# Reading a Nanobody Interface on a Paracoccaceae Monooxygenase

The target is a monooxygenase from an unclassified member of the Paracoccaceae; the sequence shown may be one domain of it.

Target sequence: MKKHFMCTHAFFDDDAKQAFEDASIGMTDRQIFEMMKGEKAEMLGHWRGNDDFFFCHWYAEDEDAIIDHLDKVGFNTLMNTLPNEMPIYMAHDKITDKTAEDMVKEN

Starting nanobody, numbered sequentially from its first residue: QVQLVESGGGLVQAGDSLRLSCAASGRTDDIFVLGWFRQAPGKERERVASIFRKDDETDYADSVKGRFTISRDNAKRTLYLQMNTLKPEDTAVYYCAAHTKRFRLYWGQGTQVTVSS

Modelled complex:
């Protein structure tokens, strides 16, 4: 059963940040999401500013499934990742009419 | 590693057509996305077109949509850019690029395209 995670990604240093930015040049969101789609883990959202950290929403079997996929695509050479399971997930474009309590009980 | 070599650039007149080629060698089975970029003097490098290796789905910058066509020949390991109805604004160095499954981006050396009015 897959679960929602908010992952914080922190670049090791400025060189790693630059390497990440260089490698992503010209990739569309569709191409990025396809790269981050695996059997046991997939990325559903990506939020990145100008700082040395960023956030991704993952839907995955567990934390190890996320870390394994990130290793496969080479991210772990550039950044640390801290997954936090989020049993309460609400998005404006995915209304379920469930309460936060309902969402916690489902897991 | 992946090596990319462009060819087919040159000087042409506005309204002409030109076809660029990019030969890929090395670990080409690791390639995920192929693309063309360009850089005009004094401007930042910009994406022109890309092709997704998985299904050949293409994407184009608005400025070239309808005039340029990206394609590839897997057997020849070659990427193409057919450029029709060329304008002086298309004058730039054109670069072939490859994104790999290991999140690496490789560039060719570039080929100059000059469109005179």
């Amino acid at each position: 059963m897959k679960k929602h995670f908010m992952c914080t990604h922190a670049f090791f240093d400025d060189d790693a940040k630059q390497a990440f930015e260089d490698a992503s040049i010209g990739m569309t969101d569709r191409q990025i999401f396809e790269m981050m789609k695996g059997e046991k883990a997939e990325m559903l959202g990506h939020w990145r500013g100008n700082d040395d950290f960023f956030f991704c929403h993952w839907y995955a079997e567990d934390e190890d499934a996320i870390i394994d996929h990130l290793d496969k695509v080479g991210f772990n050479t550039l950044m640390n990742t801290l997954p936090n399971e989020m049993p309460i997930y609400m998005a404006h474009d995915k209304i379920t009419d469930k309460t936060a309590e309902d969402m916690v009980k489902e897991n | 590693q992946v090596q990319l070599v462009e060819s087919g650039g040159g000087l042409v007149q506005a309204g002409d057509s030109l076809r660029l080629s990019c030969a890929a060698s090395g670990r080409t089975d690791d390639i995920f996305v192929l693309g063309w970029f360009r850089q005009a003097p004094g401007k930042e490098r910009e994406r022109v077109a890309s092709i997704f290796r998985k299904d050949d789905e293409t994407d184009y910058a608005d400025s070239v949509k309808g005039r340029f066509t990206i394609s590839r020949d897997n057997a020849k390991r070659t990427l193409y850019l057919q450029m029709n109805t060329l304008k002086p604004e298309d004058t730039a160095v054109y670069y072939c690029a490859a994104h790999t499954k290991r999140f690496r981006l490789y560039w060719g050396q570039g080929t100059q395209v000059t469109v005179s009015s």

Every structure and every outcome below is computed: each result is a predicted change in binding, and none has been measured.

## CDR3 and CDR1 against the helices

Problem: Arg104 of the binder sits in CDR3 and only grazes the target's Ala23. What happens with p.Arg104Gln, which trades a positive charge for a neutral polar side chain?

Solution: The variant is superior by the score, so Gln104 enters the working design. Gln104 keeps no lasting contact with the target, so the gain does not come from a new bond. Perhaps a charge beside small, nonpolar Ala23 was of little use.

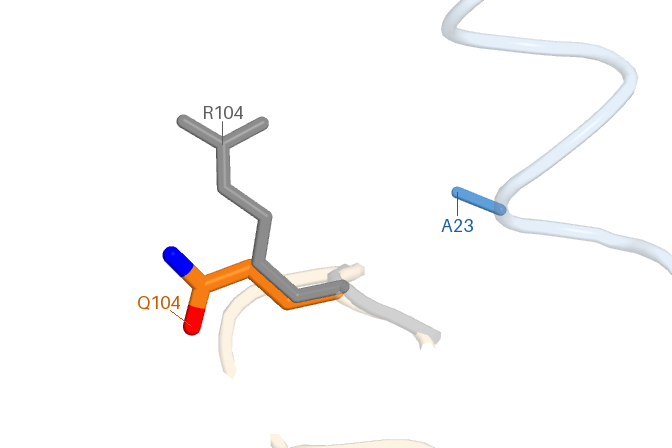
Close-up of p.Arg104Gln near the target's Ala23, with the old side chain in gray, the new one in orange and the target in blue. Only one of the repeated predictions is pictured each time, with dashes for its possible hydrogen bonds; only those that persist from model to model count as bonds in the text.

Problem: Binder Phe32, in CDR1, packs against target Met27, Gln31, Glu34 and Met35. Lys54, in CDR2, packs on Glu34 and forms a salt bridge with it. How does the interface respond to p.Phe32Gly together with p.Lys54Asn?

Solution: Predicted affinity is far lower, and the working design stays unchanged. The model finds no dependable placement for this variant, so its new contacts cannot be read. Glycine has no side chain to pack and asparagine no charge to pair with Glu34; either loss could contribute, and the pair does not separate them.

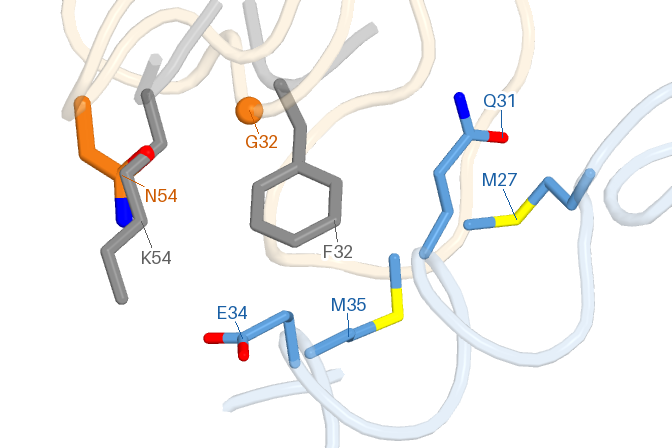
Close-up of p.Phe32Gly and p.Lys54Asn, with target residues Met27, Gln31, Glu34 and Met35.

Problem: Phe32 can also give way to a smaller hydrophobic residue. Here p.Phe32Leu comes with p.Lys101Ile in CDR3, where Lys101 makes only marginal contact with target Lys72 and Val73. Is a greasy side chain at 32 enough?

Solution: By the score this variant is inferior, and neither substitution is kept. Leu32 packs only on Met35, while Ile101 brushes the same two residues as the lysine did. The smaller, non-aromatic leucine probably covers less of the surface, though a cost from Ile101 is not excluded.

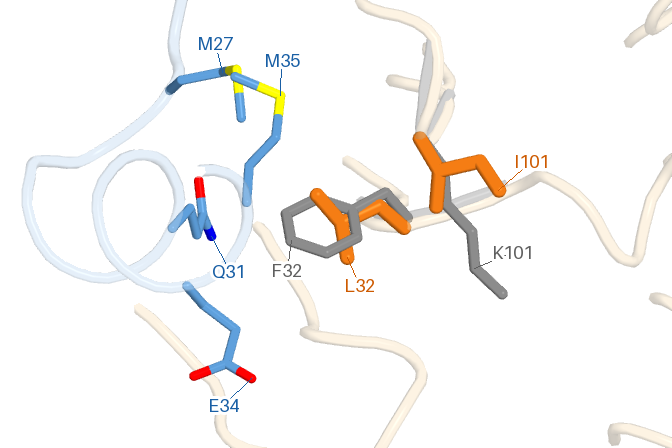
Close-up of p.Phe32Leu and p.Lys101Ile, with target residues Met27, Gln31, Glu34 and Met35.

## Along the CDR3 loop

Problem: Binder Phe103 packs into a largely nonpolar patch of the target: Phe20, Ala23, Ser24, Met35 and Phe75. Its neighbor Arg102 lightly touches Lys72, Val73 and Gly74. What do p.Arg102Lys and p.Phe103Leu do together?

Solution: Predicted affinity is lower, so Arg102 and Phe103 remain. Leu103 holds Phe20, Ala23 and Phe75 but loses Ser24 and Met35; Lys102 keeps the same light touches, and binder Asp59 gains packing on Thr28. The likeliest weakness is the loss of aromatic bulk at 103, although the two substitutions are not separated.

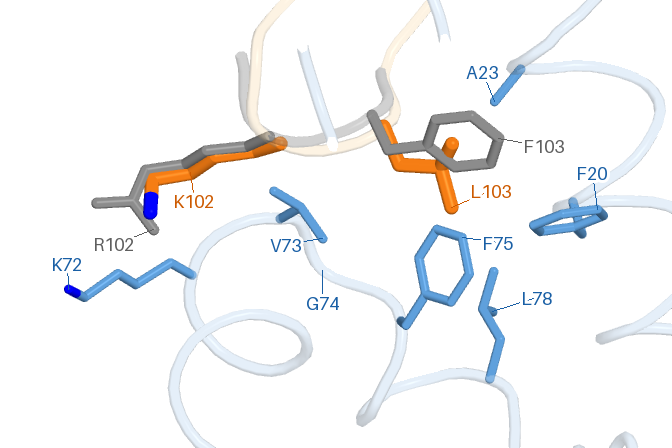
Close-up of p.Arg102Lys and p.Phe103Leu, with target residues Phe20, Ala23, Lys72, Val73, Gly74, Phe75 and Leu78.

Problem: Lys101 lies at the edge of the contact, grazing target Lys72 and Val73. Does p.Lys101Gly, which removes the whole side chain, matter?

Solution: The score is essentially level, and the working design keeps Lys101. Gly101 still grazes Lys72 and Val73, and now Met35 as well. With so little contact before or after, the lysine side chain probably contributes little here.

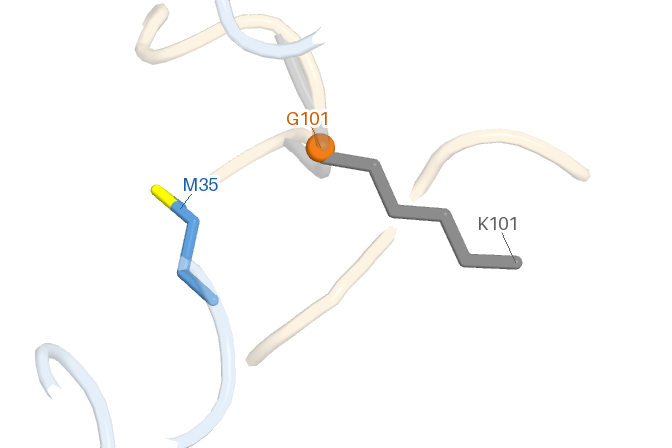
Close-up of p.Lys101Gly beside the target's Met35.

## CDR1 and CDR3 revisited

Problem: Phe32 still packs on Met27, Gln31, Glu34 and Met35, while Ser50 in CDR2 just touches Gln31. What follows from p.Phe32Asp with p.Ser50Asn?

Solution: This variant is far inferior by the score and is set aside. Asp32 holds no steady contact, and Asn50 touches Gln31 as lightly as serine did. Phe52 gains packing on Arg30 and Phe103 on Met27, without rescuing the prediction. A negative charge near Glu34, in place of a hydrophobic ring, is a plausible cause, but the effect of Asn50 is not isolated.

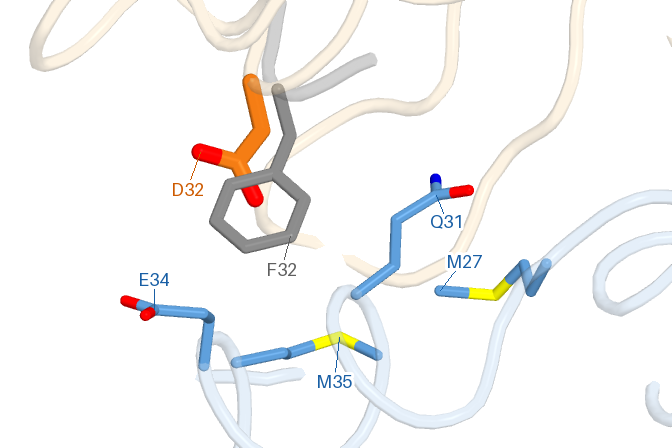
Close-up of p.Phe32Asp, with target residues Met27, Gln31, Glu34 and Met35.

Problem: Phe103 packs on Phe20, Ala23, Ser24, Met35 and Phe75. Can methionine, hydrophobic but not aromatic, stand in through p.Phe103Met?

Solution: Predicted affinity is lower, and Phe103 stays. Met103 reaches Ala23, Ser24, Met27, Met35 and Phe75, exchanging Phe20 for Met27. Elsewhere, Asp59 gains Thr28 and Leu105 loses Ala23. The number of contacts hardly explains the drop; the missing aromatic ring may.

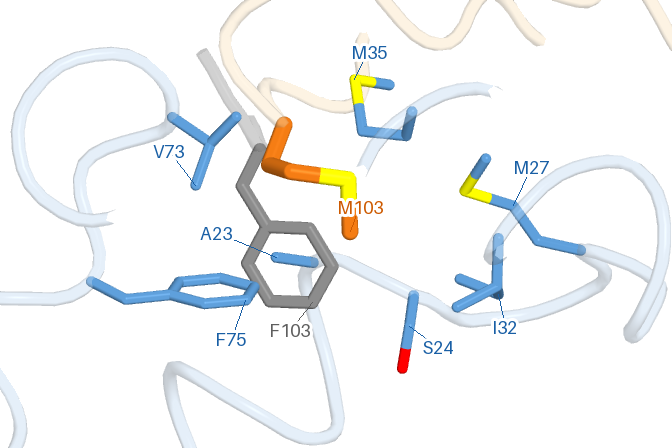
Close-up of p.Phe103Met, with target residues Ala23, Ser24, Met27, Ile32, Met35, Val73 and Phe75.

## CDR2 beside Arg30, Gln31 and Glu34

Problem: Binder Phe52, in CDR2, packs on target Gln31 and Glu34. The substitution p.Phe52Tyr keeps the ring and adds a hydroxyl. Is that a small change here?

Solution: It is not: predicted affinity is far lower, and Phe52 is retained. No reliable placement emerges, so contacts offer no explanation. The added polar group may be poorly accommodated, but that remains a guess.

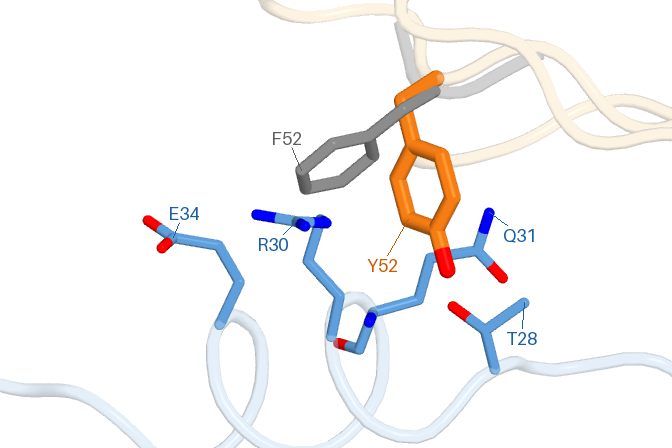
Close-up of p.Phe52Tyr laid onto the earlier design's pose, with target residues Thr28, Arg30, Gln31 and Glu34.

Problem: Glu57, also in CDR2, packs on target Arg30 and forms a salt bridge with it. What does p.Glu57Thr cost, given that threonine carries no charge?

Solution: Almost nothing, by the score; the two designs rank alike, and Glu57 stays. Thr57 has no lasting contact, while Phe103 gains packing on Met27. The contacts do not settle why losing a salt bridge is so cheap, though this one seems to add little to the prediction.

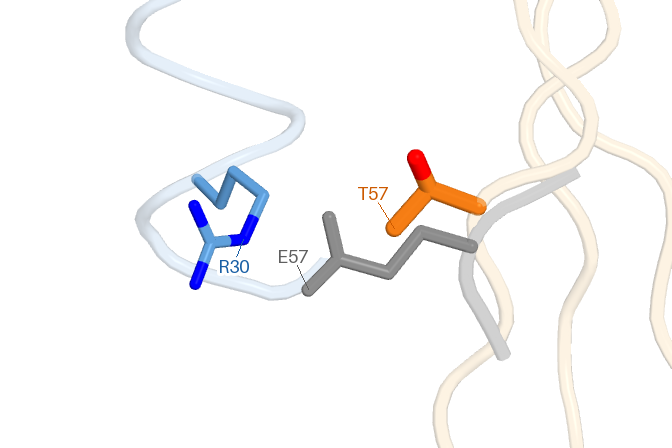
Close-up of p.Glu57Thr beside the target's Arg30.

Problem: Phe52 packs on Gln31 and Glu34, and Leu105 in CDR3 packs on Ala23. How do p.Phe52Ile and p.Leu105Tyr fare as a pair?

Solution: They produce a far inferior variant, and both original residues are kept. The model again gives no trustworthy arrangement. Isoleucine lacks an aromatic ring and tyrosine is bulkier and more polar than leucine; either could hurt, and nothing here assigns the blame.

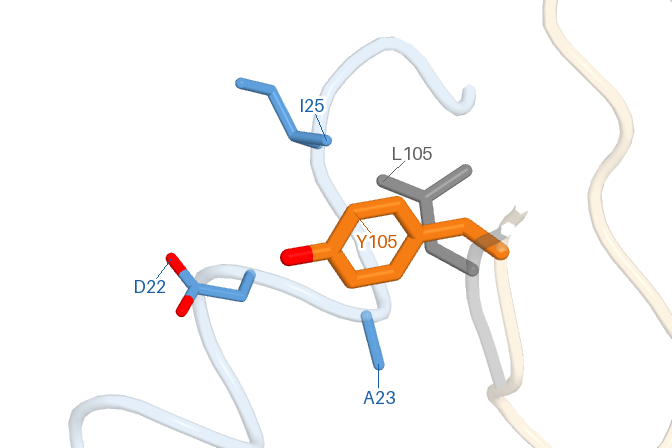
Close-up of p.Leu105Tyr, with target residues Asp22, Ala23 and Ile25.

Problem: Lys54 has its salt bridge with Glu34, and Glu57 has its own with Arg30. What if both are given up, through p.Lys54Asp and p.Glu57Tyr?

Solution: The variant is superior by the score, and Asp54 and Tyr57 join the working design. Tyr57 packs on Arg30 and hydrogen-bonds to it, while Asp54 has no steady contact. Phe52 also gains Arg30, and Phe103 gains Met27. An aromatic, polar tyrosine suits Arg30 well and may underlie the gain, but the share due to Asp54 is unknown.

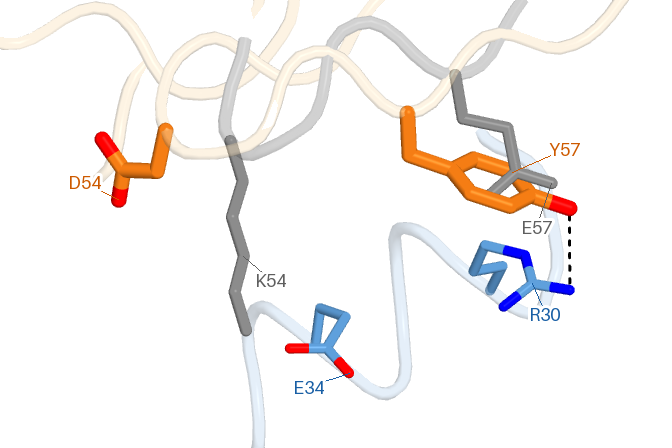
Close-up of p.Lys54Asp and p.Glu57Tyr, with target residues Arg30 and Glu34.

Problem: Phe32 packs on Met27, Gln31, Glu34 and Met35; Phe52 now packs on Arg30, Gln31 and Glu34. Could two arginines exploit Glu34, through p.Phe32Arg and p.Phe52Arg?

Solution: Predicted affinity is far lower, and both phenylalanines remain. There is no dependable placement to inspect. Two positive charges replace two hydrophobic rings, with Arg30 close by, so lost packing and repulsion are both plausible.

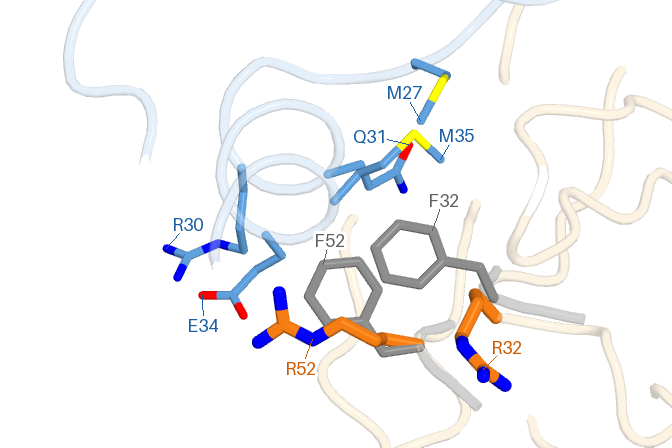
Close-up of p.Phe32Arg and p.Phe52Arg laid onto the earlier design's pose, with target residues Met27, Arg30, Gln31, Glu34 and Met35.

## CDR3 in the nonpolar patch, and its neighbors

Problem: Phe103 now packs on Phe20, Ala23, Ser24, Met27, Met35 and Phe75, and Lys101 still grazes Lys72 and Val73. What do p.Lys101Gly and p.Phe103Trp do together?

Solution: They are superior by the score, and Gly101 and Trp103 are carried forward. Trp103 keeps all six packing partners and adds Ile32 and Met36. Its side chain hydrogen-bonds to the backbone of Phe20, and its backbone to that of Val73. Phe32 loses Gln31 and Leu105 loses Ile25. Since glycine at 101 was neutral alone in an earlier background, the larger aromatic tryptophan is the likelier source of the gain.

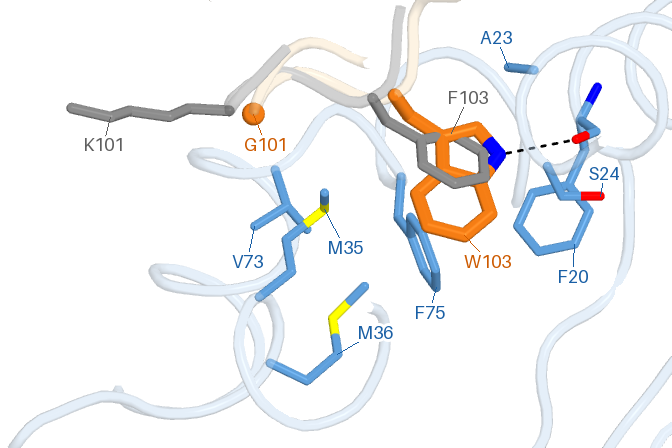
Close-up of p.Lys101Gly and p.Phe103Trp, with target residues Phe20, Ala23, Ser24, Met35, Met36, Val73 and Phe75.

Problem: Phe52 packs on Arg30, Gln31 and Glu34, and Leu105 on Ala23. Can polar side chains, p.Phe52Asp and p.Leu105Asn, do their work?

Solution: By the score the variant is far inferior, and neither is adopted. Asp52 hydrogen-bonds to Gln31, and the Asn105 side chain bonds to the backbone of Asp22 while still packing on Ala23. Yet Phe37 loses Ile25, Arg47 loses Gly26 and Trp103 loses Met27; Phe32 regains Gln31. New hydrogen bonds apparently do not repay the lost hydrophobic packing, though the pair is not separated.

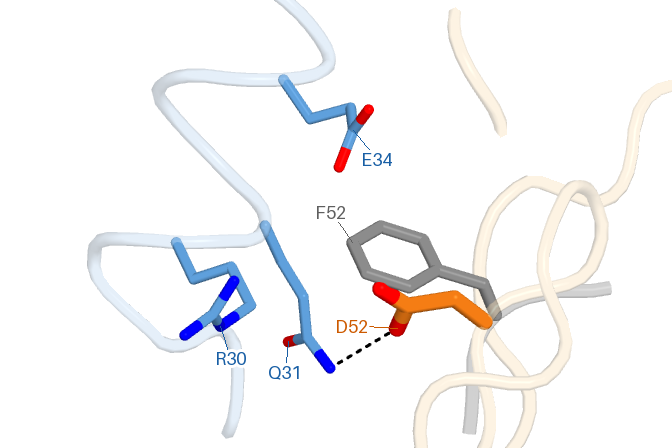
Close-up of p.Phe52Asp, with target residues Arg30, Gln31 and Glu34.

Problem: Leu105 packs on Ala23. Does a larger hydrophobic side chain, p.Leu105Phe, improve on it?

Solution: No: predicted affinity is lower, and Leu105 stays. Phe105 packs on the same Ala23, so the contacts do not explain the loss. The extra bulk may simply fit less well.

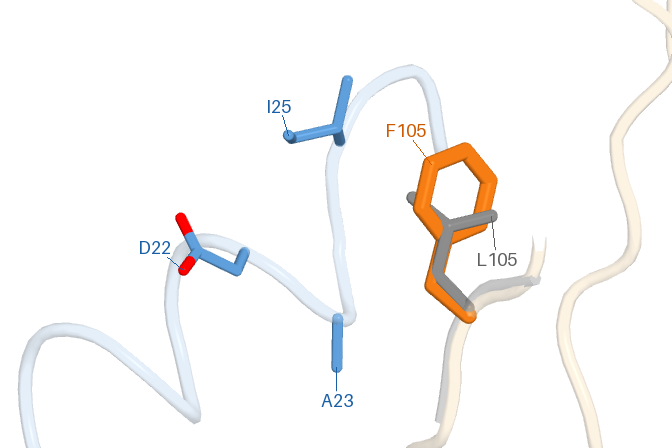
Close-up of p.Leu105Phe, with target residues Asp22, Ala23 and Ile25.

Problem: Arg102 makes only light contact with Lys72, Val73 and Gly74. Is it as expendable as Lys101, when p.Arg102Ile removes its charge?

Solution: Far from it: the variant is much inferior by the score, and Arg102 is kept. Ile102 grazes the same three residues, so the contacts leave the drop unexplained. Loss of the positive, polar group is the obvious chemical difference.

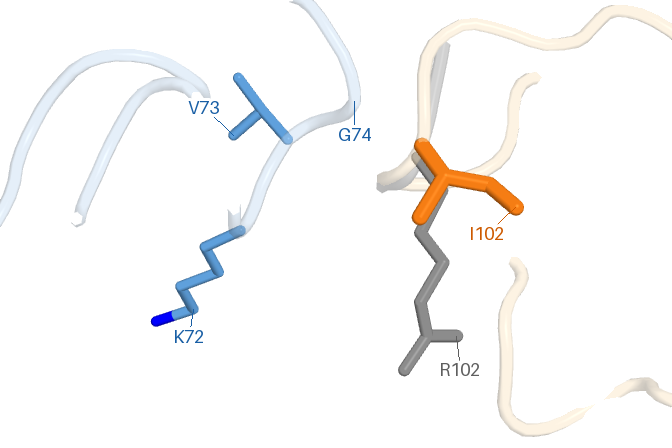
Close-up of p.Arg102Ile, with target residues Lys72, Val73 and Gly74.

## What this target wants from a binder

The best design overall is the working design with Asp54, Tyr57, Gly101, Trp103 and Gln104; its predicted affinity is far higher than the starting nanobody's.

Final design: QVQLVESGGGLVQAGDSLRLSCAASGRTDDIFVLGWFRQAPGKERERVASIFRDDDYTDYADSVKGRFTISRDNAKRTLYLQMNTLKPEDTAVYYCAAHTGRWQLYWGQGTQVTVSS

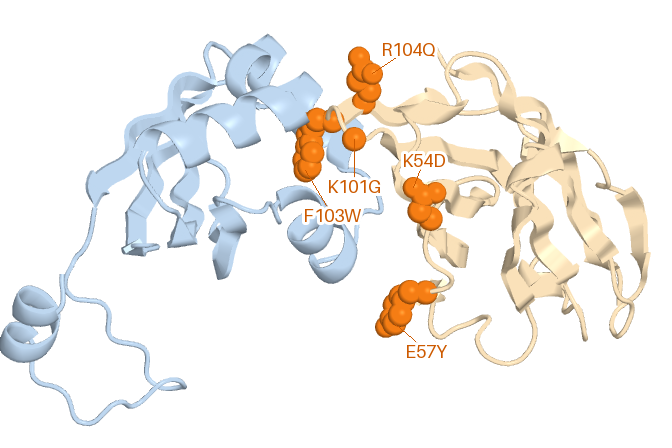
The whole final complex, with the target in pale blue, the binder in pale orange and the side chains that differ from the start as orange spheres.

The predictions favor a large aromatic at binder position 103, set among Phe20, Ala23, Met35 and Phe75. Tryptophan does best there, and methionine and leucine fall short of phenylalanine, though leucine was only tried in a pair. They also favor phenylalanine at 52: even tyrosine alone is costly, and isoleucine, arginine and aspartate all sit in failing pairs. Phenylalanine at 32 looks similarly valuable, but every substitution there came with another.

At 105, leucine is preferred; phenylalanine alone is worse, and the pairs with tyrosine or asparagine are much worse. Arginine at 102 deserves keeping despite its light contacts. Position 57 accepts threonine without penalty, and tyrosine facing Arg30 is promising, if not separated from Asp54. Position 101 tolerates glycine, and 104 favors neutral glutamine over arginine.

What to avoid, on these predictions, is putting charge in place of the rings at 32 and 52, or counting a new hydrogen bond or salt bridge as fair exchange for hydrophobic packing.